# Refining a minibinder against 7,8-dihydroneopterin aldolase

The target, 7,8-dihydroneopterin aldolase from Bacteroidota: MSRNPEQYPLVELRGMQFFAYHGCYEQERKVGNRFLVELKMRAEESQALVSDDISDALNYAQAYQVVAREMAVPSHLLEHVANRILTGLFASFPQLHWASITIEKLNPPLGGNVYSSAVTLERERGEGAE

The starting minibinder, 74 residues long: SKEEREEQAKQRLKQIFEFNEQFAKNLEKAVKEMKAEGKDPEEVKKFYERYRKRIMKLFLEALREFFERVAKNQ

The binder lays two helices across the site. Helix 1 covers the target's strand residues Phe18, Phe19 and Asn33, along with Tyr21 and Gly32 in loops and Lys30 and Val31 in a helix. Helix 2 meets that same target helix at Gln27 and Val31, and also reaches Arg34, Leu106 and the loop residues Asn107, Pro109, Asn113 and Tyr115.

All structures and effects on binding here are computed predictions, not measurements. Each step mutates the baseline, meaning the best design so far, and is judged against it.

## Step 1: L27G

Against the target, L27G makes for a worse predicted binder. Leu27, in binder helix 1, has no consistent contact with the target, yet with glycine there the binder cannot be placed reliably. Glycine favors helices poorly, so the cost may lie in the binder's own fold. Leu27 stays.

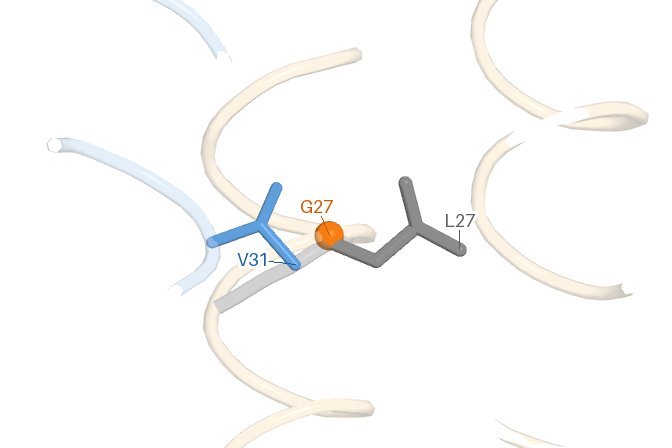
L27G overlaid on the earlier design's pose near target Val31, with the old side chain gray, the new residue orange and the target blue. Here and below, any dashes link polar atoms that lie close in one sampled model; some don't hold up in repeat predictions, and the text doesn't count them.

## Step 2: F23R+L27I+E65R

With F23R+L27I+E65R, the binder is predicted to end up binding far worse. In the baseline, Phe23 of helix 1 rests on target Phe19, Val31, Gly32 and Asn33, while Glu65 of helix 2 forms a salt bridge with target Arg34 and a hydrogen bond to Tyr115.

The variant has no dependable bound arrangement. Burying a charge at position 23 or facing Arg34 with another arginine could each hurt, but neither can be separated from the other or from L27I. All three are dropped.

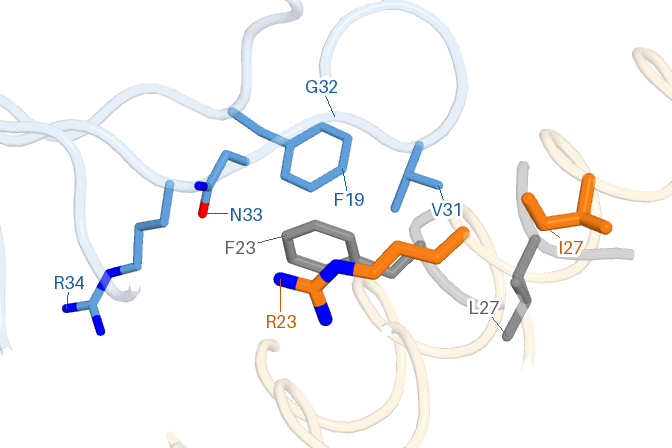
F23R and L27I, with target Phe19, Val31, Gly32, Asn33 and Arg34.

## Step 3: F47H

F47H probably impairs binding, and the computed loss is large. Phe47, in binder helix 2, lies against target Gln27; with histidine, the docking becomes uncertain. A smaller, more polar ring may pack less well against both the target and the binder's other helix. The baseline keeps Phe47.

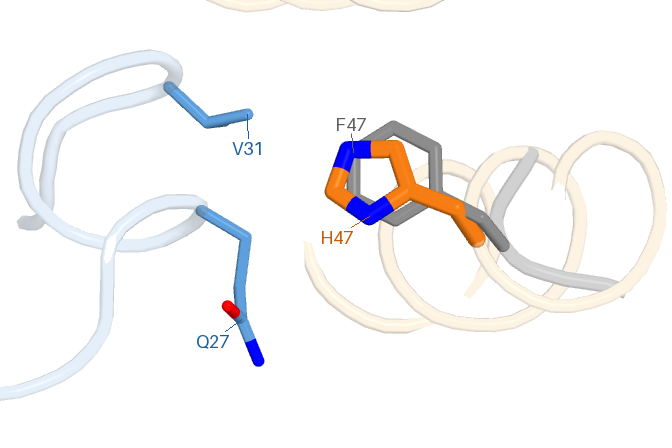
F47H overlaid on the earlier design's pose, with target Gln27 and Val31.

## Step 4: R54E

For R54E, the predicted outcome is a loss of affinity. Arg54, in binder helix 2, hydrogen-bonds to the backbone of target Asn107 and leans on Pro109. The variant's contacts cannot be assigned, but glutamate is shorter and cannot donate that bond, so it plausibly fits this loop poorly. The mutation is discarded.

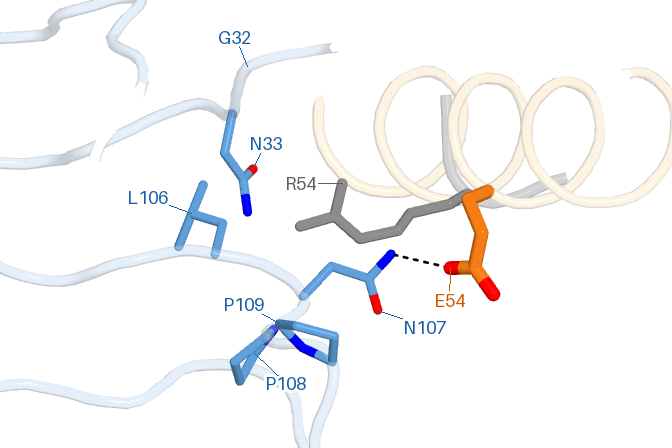
R54E, with target Gly32, Asn33 and Leu106 through Pro109.

## Step 5: R54F

R54F is expected to make for a worse binder. Phenylalanine could in principle stack on target Pro109, but it gives up the hydrogen bond to Asn107, and no clear binding mode emerges. A rigid ring may follow the loop less easily than a flexible chain. The binder retains Arg54.

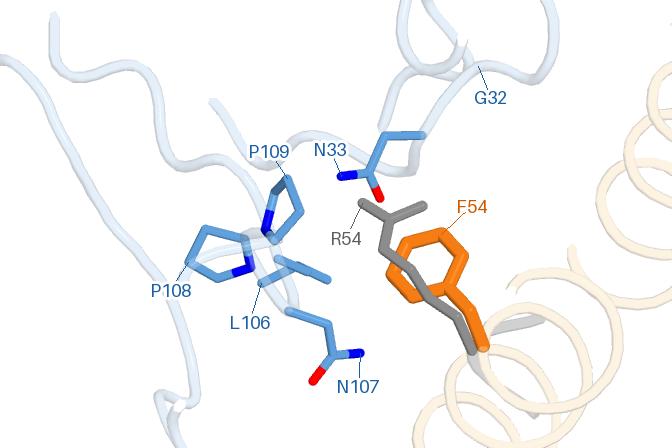
R54F beside target Gly32, Asn33 and Leu106 through Pro109.

## Step 6: F19L

As for F19L, the modelled binder ends up binding much worse. The binder's Phe19, in helix 1, sits against the target's Phe18 and Phe19, whereas the leucine variant finds no convincing placement. Leucine is still hydrophobic, which suggests that this patch needs a broad aromatic face. The baseline is unchanged.

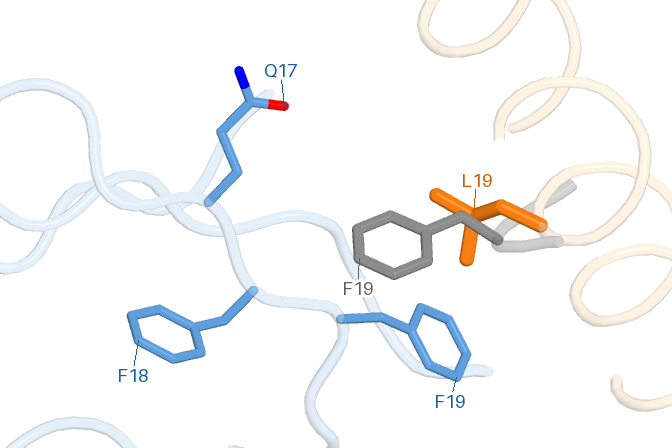
F19L, with target Gln17, Phe18 and Phe19.

## Step 7: R54Y

R54Y probably impairs binding, according to the prediction. Tyrosine can donate a hydrogen bond, as the binder's Arg54 does to target Asn107, but the complex is too uncertain to show one. As with phenylalanine, a stiff, bulky ring seems ill suited to this spot, and it is not kept.

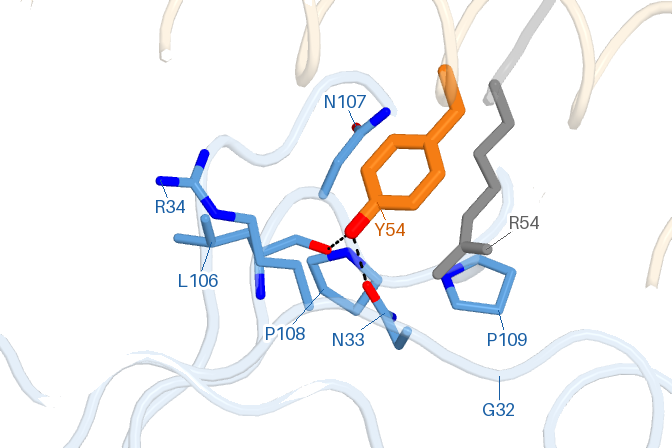
R54Y among target Gly32 through Arg34 and Leu106 through Pro109.

## Step 8: L58N

L58N brings a predicted gain of affinity. Leu58, in binder helix 2, touches target Leu106 and Asn107; asparagine instead hydrogen-bonds to target Arg34. With Asn33, Arg34 and Asn107 nearby, this part of the target is largely polar, which may explain why a small amide suits it. L58N enters the baseline.

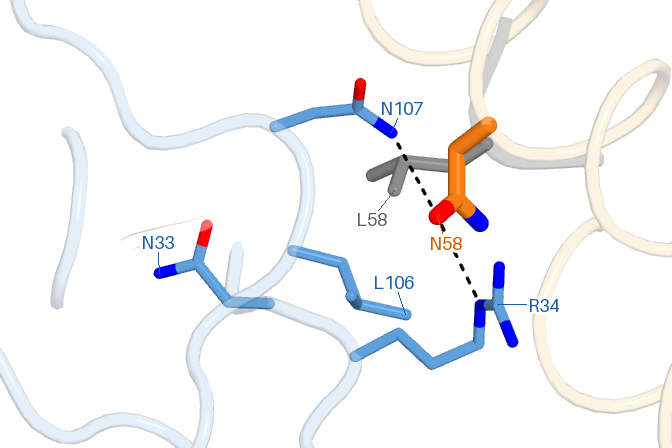
L58N, with target Asn33, Arg34, Leu106 and Asn107.

## Step 9: F19W

Against the target, F19W makes for a better predicted binder. In the current baseline, the binder's Phe19 contacts target Gln17, Phe18, Phe19 and Arg34, and tryptophan keeps the same partners. Its larger ring probably covers them more fully, a reading consistent with the loss seen for the smaller leucine. F19W is carried forward.

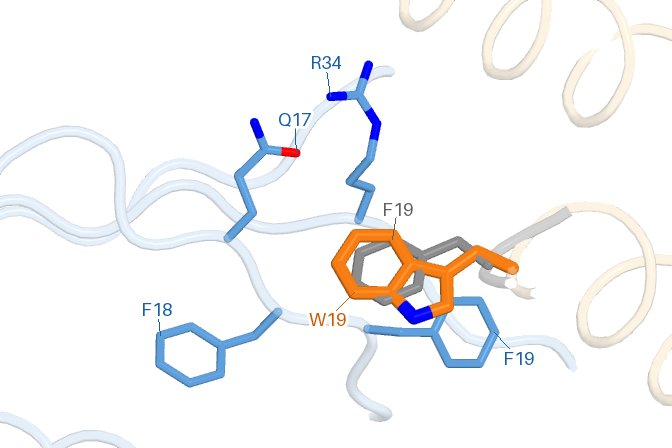
F19W, with target Gln17, Phe18, Phe19 and Arg34.

## Step 10: K57R

With K57R, the binder is expected to bind about as well as before. Lys57, in binder helix 2, lies along target Asn107 and hydrogen-bonds to Asn113. Arginine stays against Asn107 and moves the hydrogen bond there, while the binder's Tyr51 loses touch with target Gln27. This looks like an even trade, and Lys57 remains.

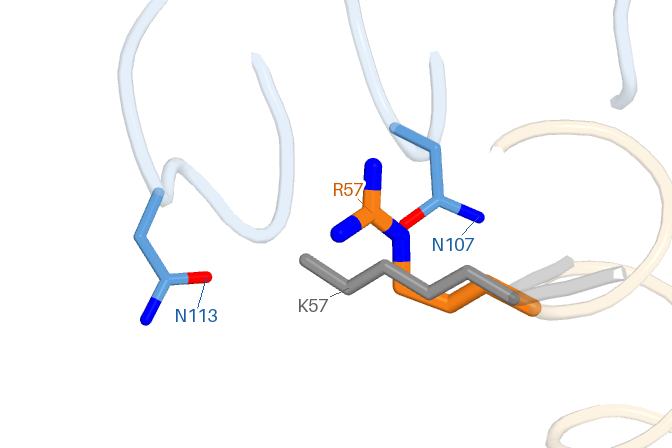
K57R beside target Asn107 and Asn113.

## Step 11: N26Q

N26Q is predicted to impair binding severely. Asn26, in binder helix 1, hydrogen-bonds to target Tyr21 and to the backbone of Val31, and also nestles against Val31. Glutamine only grazes Tyr21, Lys30 and Val31.

Some contacts appear elsewhere, including binder Phe23 with target Tyr21, but binder Trp19 leaves target Gln17 and Phe18, and binder Gln22 leaves target Phe19. One extra methylene apparently misplaces the amide and disturbs its neighbors. Asn26 stays.

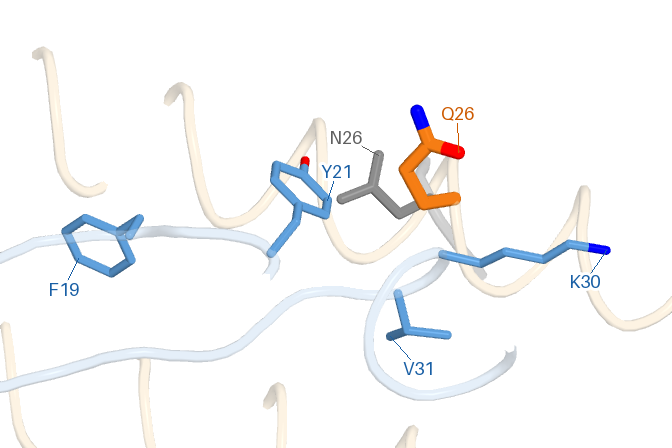
N26Q, with target Phe19, Tyr21, Lys30 and Val31.

## Step 12: E37D+E61R+A62P

For E37D+E61R+A62P, the computed outcome is a loss of affinity. In binder helix 1, Asp37 gives up a marginal contact with target Lys30. In helix 2, Arg61 preserves a hydrogen bond to target Asn107 and reaches Tyr115, while Pro62 presses on Arg34, which alanine only brushed.

However, Arg34 loses its hydrogen bond with binder Asn58 and its salt bridge with binder Glu65. Proline may distort the helix, or the added positive charge may be unwelcome, but no single mutation can be blamed. None is kept.

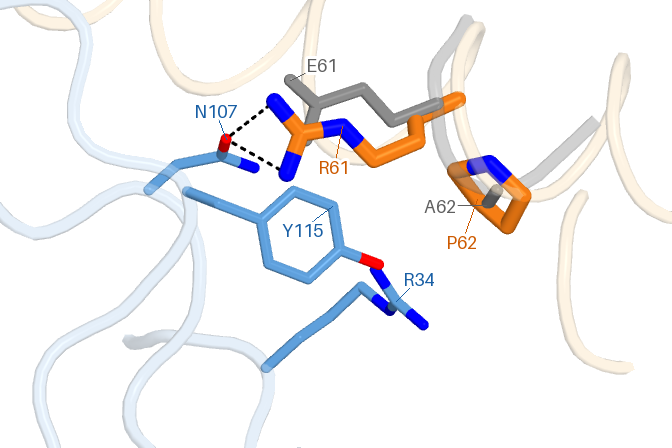
E61R and A62P, with target Arg34, Asn107 and Tyr115.

## Step 13: R54M

R54M makes for a better binder in the prediction. In this baseline, Arg54 hydrogen-bonds to target Asn33 and the Asn107 backbone and touches Pro109. Methionine simply fits against Asn33 and Asn107. Meanwhile, binder Arg50 and Tyr51 pick up target Pro109, and binder Asn58 gains a hydrogen bond to target Asn33.

A flexible, uncharged chain may settle where a carboxylate or a ring could not, although those were tried on an earlier baseline. R54M is adopted.

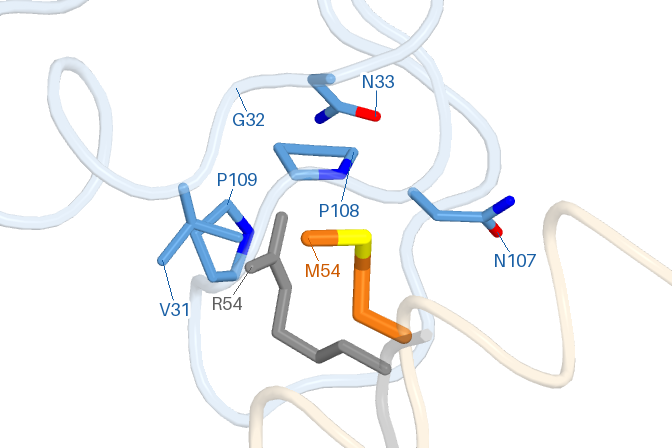
R54M, with target Val31 through Asn33 and Asn107 through Pro109.

## Step 14: A30V+Y51M+K53R

With A30V+Y51M+K53R, the modelled binder ends up binding better. In binder helix 1, Ala30 only skims target Gln27 and Val31, whereas valine sits against both and against Lys30. In helix 2, Met51 keeps tyrosine's contacts with target Val31 and Pro109 and adds Glu28. Position 53 has no lasting target contact before or after.

Elsewhere, binder Met34 meets target Gln27, and binder Arg50 forms a salt bridge with target Glu28. In exchange, binder Phe23 loses target Val31, binder Glu65 loses a hydrogen bond to target Gln17, and binder Arg12 approaches the like-charged target Arg34. Closer packing around the target helix may outweigh these costs, but the credit belongs to the set. All three join the baseline.

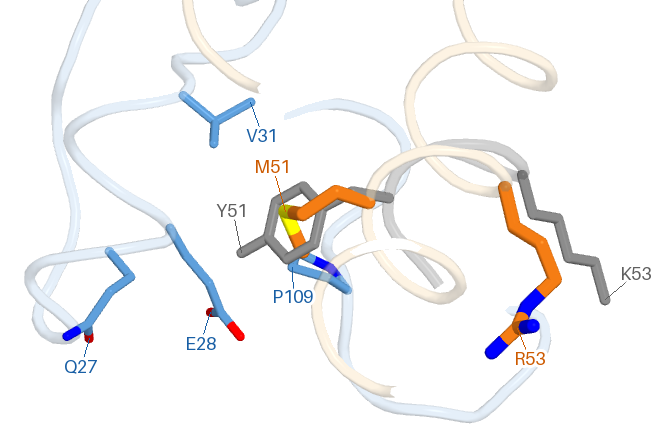
Y51M and K53R, with target Gln27, Glu28, Val31 and Pro109.

## Step 15: K10R

K10R probably makes no difference to predicted binding. Neither lysine nor arginine engages the target steadily from this position in binder helix 1, and the charge is conserved. The baseline keeps Lys10.

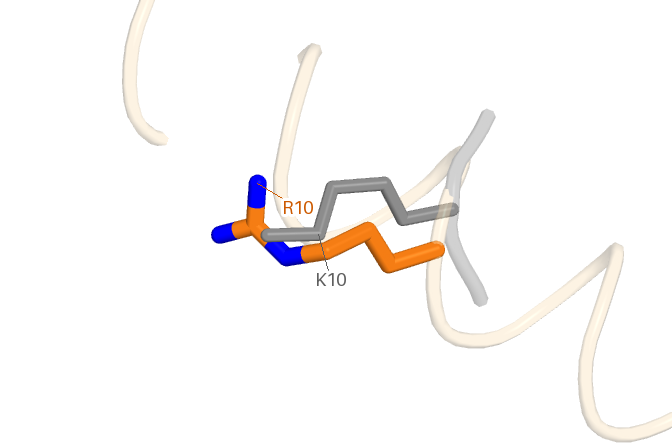
K10R, with no target residue near enough to be drawn.

## Step 16: Q22Y

For Q22Y, the predicted outcome is a large loss of affinity. Gln22, in binder helix 1, rests on target Phe19, and the tyrosine variant cannot be docked with any certainty. Its ring might crowd a spot already shared with binder Trp19 and Phe23, though no contacts confirm this. Gln22 is retained.

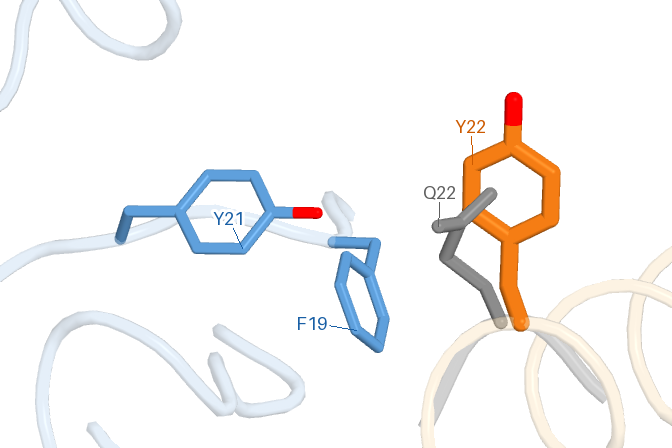
Q22Y overlaid on the earlier design's pose, with target Phe19 and Tyr21.

## The final design and what the target wants

The best design is the baseline from step 14, carrying F19W+A30V+Y51M+K53R+R54M+L58N. It is predicted to bind far better than the starting design, and its interface is modelled with confidence.

Its sequence: SKEEREEQAKQRLKQIFEWNEQFAKNLEKVVKEMKAEGKDPEEVKKFYERMRRMIMKNFLEALREFFERVAKNQ

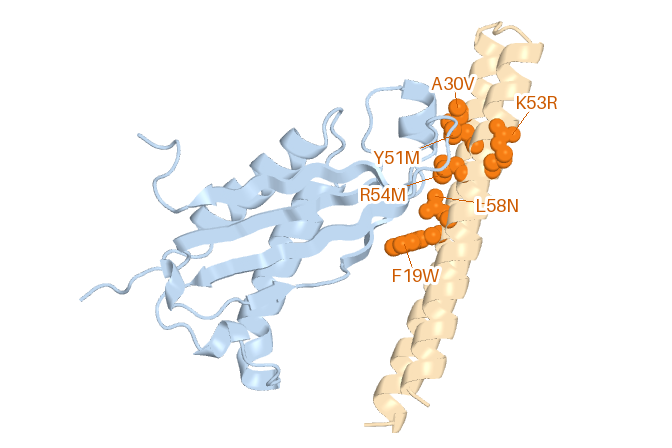
The final complex, with the target pale blue, the binder pale orange and side chains that differ from the start as orange spheres.

On binder helix 1, the predictions favor a large aromatic at position 19, spread over target Gln17, Phe18, Phe19 and Arg34, with the binder's Gln22 and Phe23 kept alongside. Position 26 favors asparagine, whose length suits hydrogen bonds to target Tyr21 and the Val31 backbone.

Around the target helix, they favor nonpolar binder side chains: Phe47, plus Val30 and Met51, which were tested only within a set. Further along helix 2, they favor flexible methionine at 54 and a small amide at 58, facing target Asn33, Arg34 and Asn107. The final model also pairs binder Glu33, Arg50 and Glu65 with target Lys30, Glu28 and Arg34, respectively, though no step isolates these salt bridges.

In the binder, the predictions argue against leucine at 19, tyrosine at 22, a longer amide at 26, histidine at 47, and glutamate or aromatic rings at 54. They also disfavor helix-breaking residues, with glycine at 27 a clearer case than proline at 62. Swapping lysine for arginine at 10 or 57 offers no expected gain.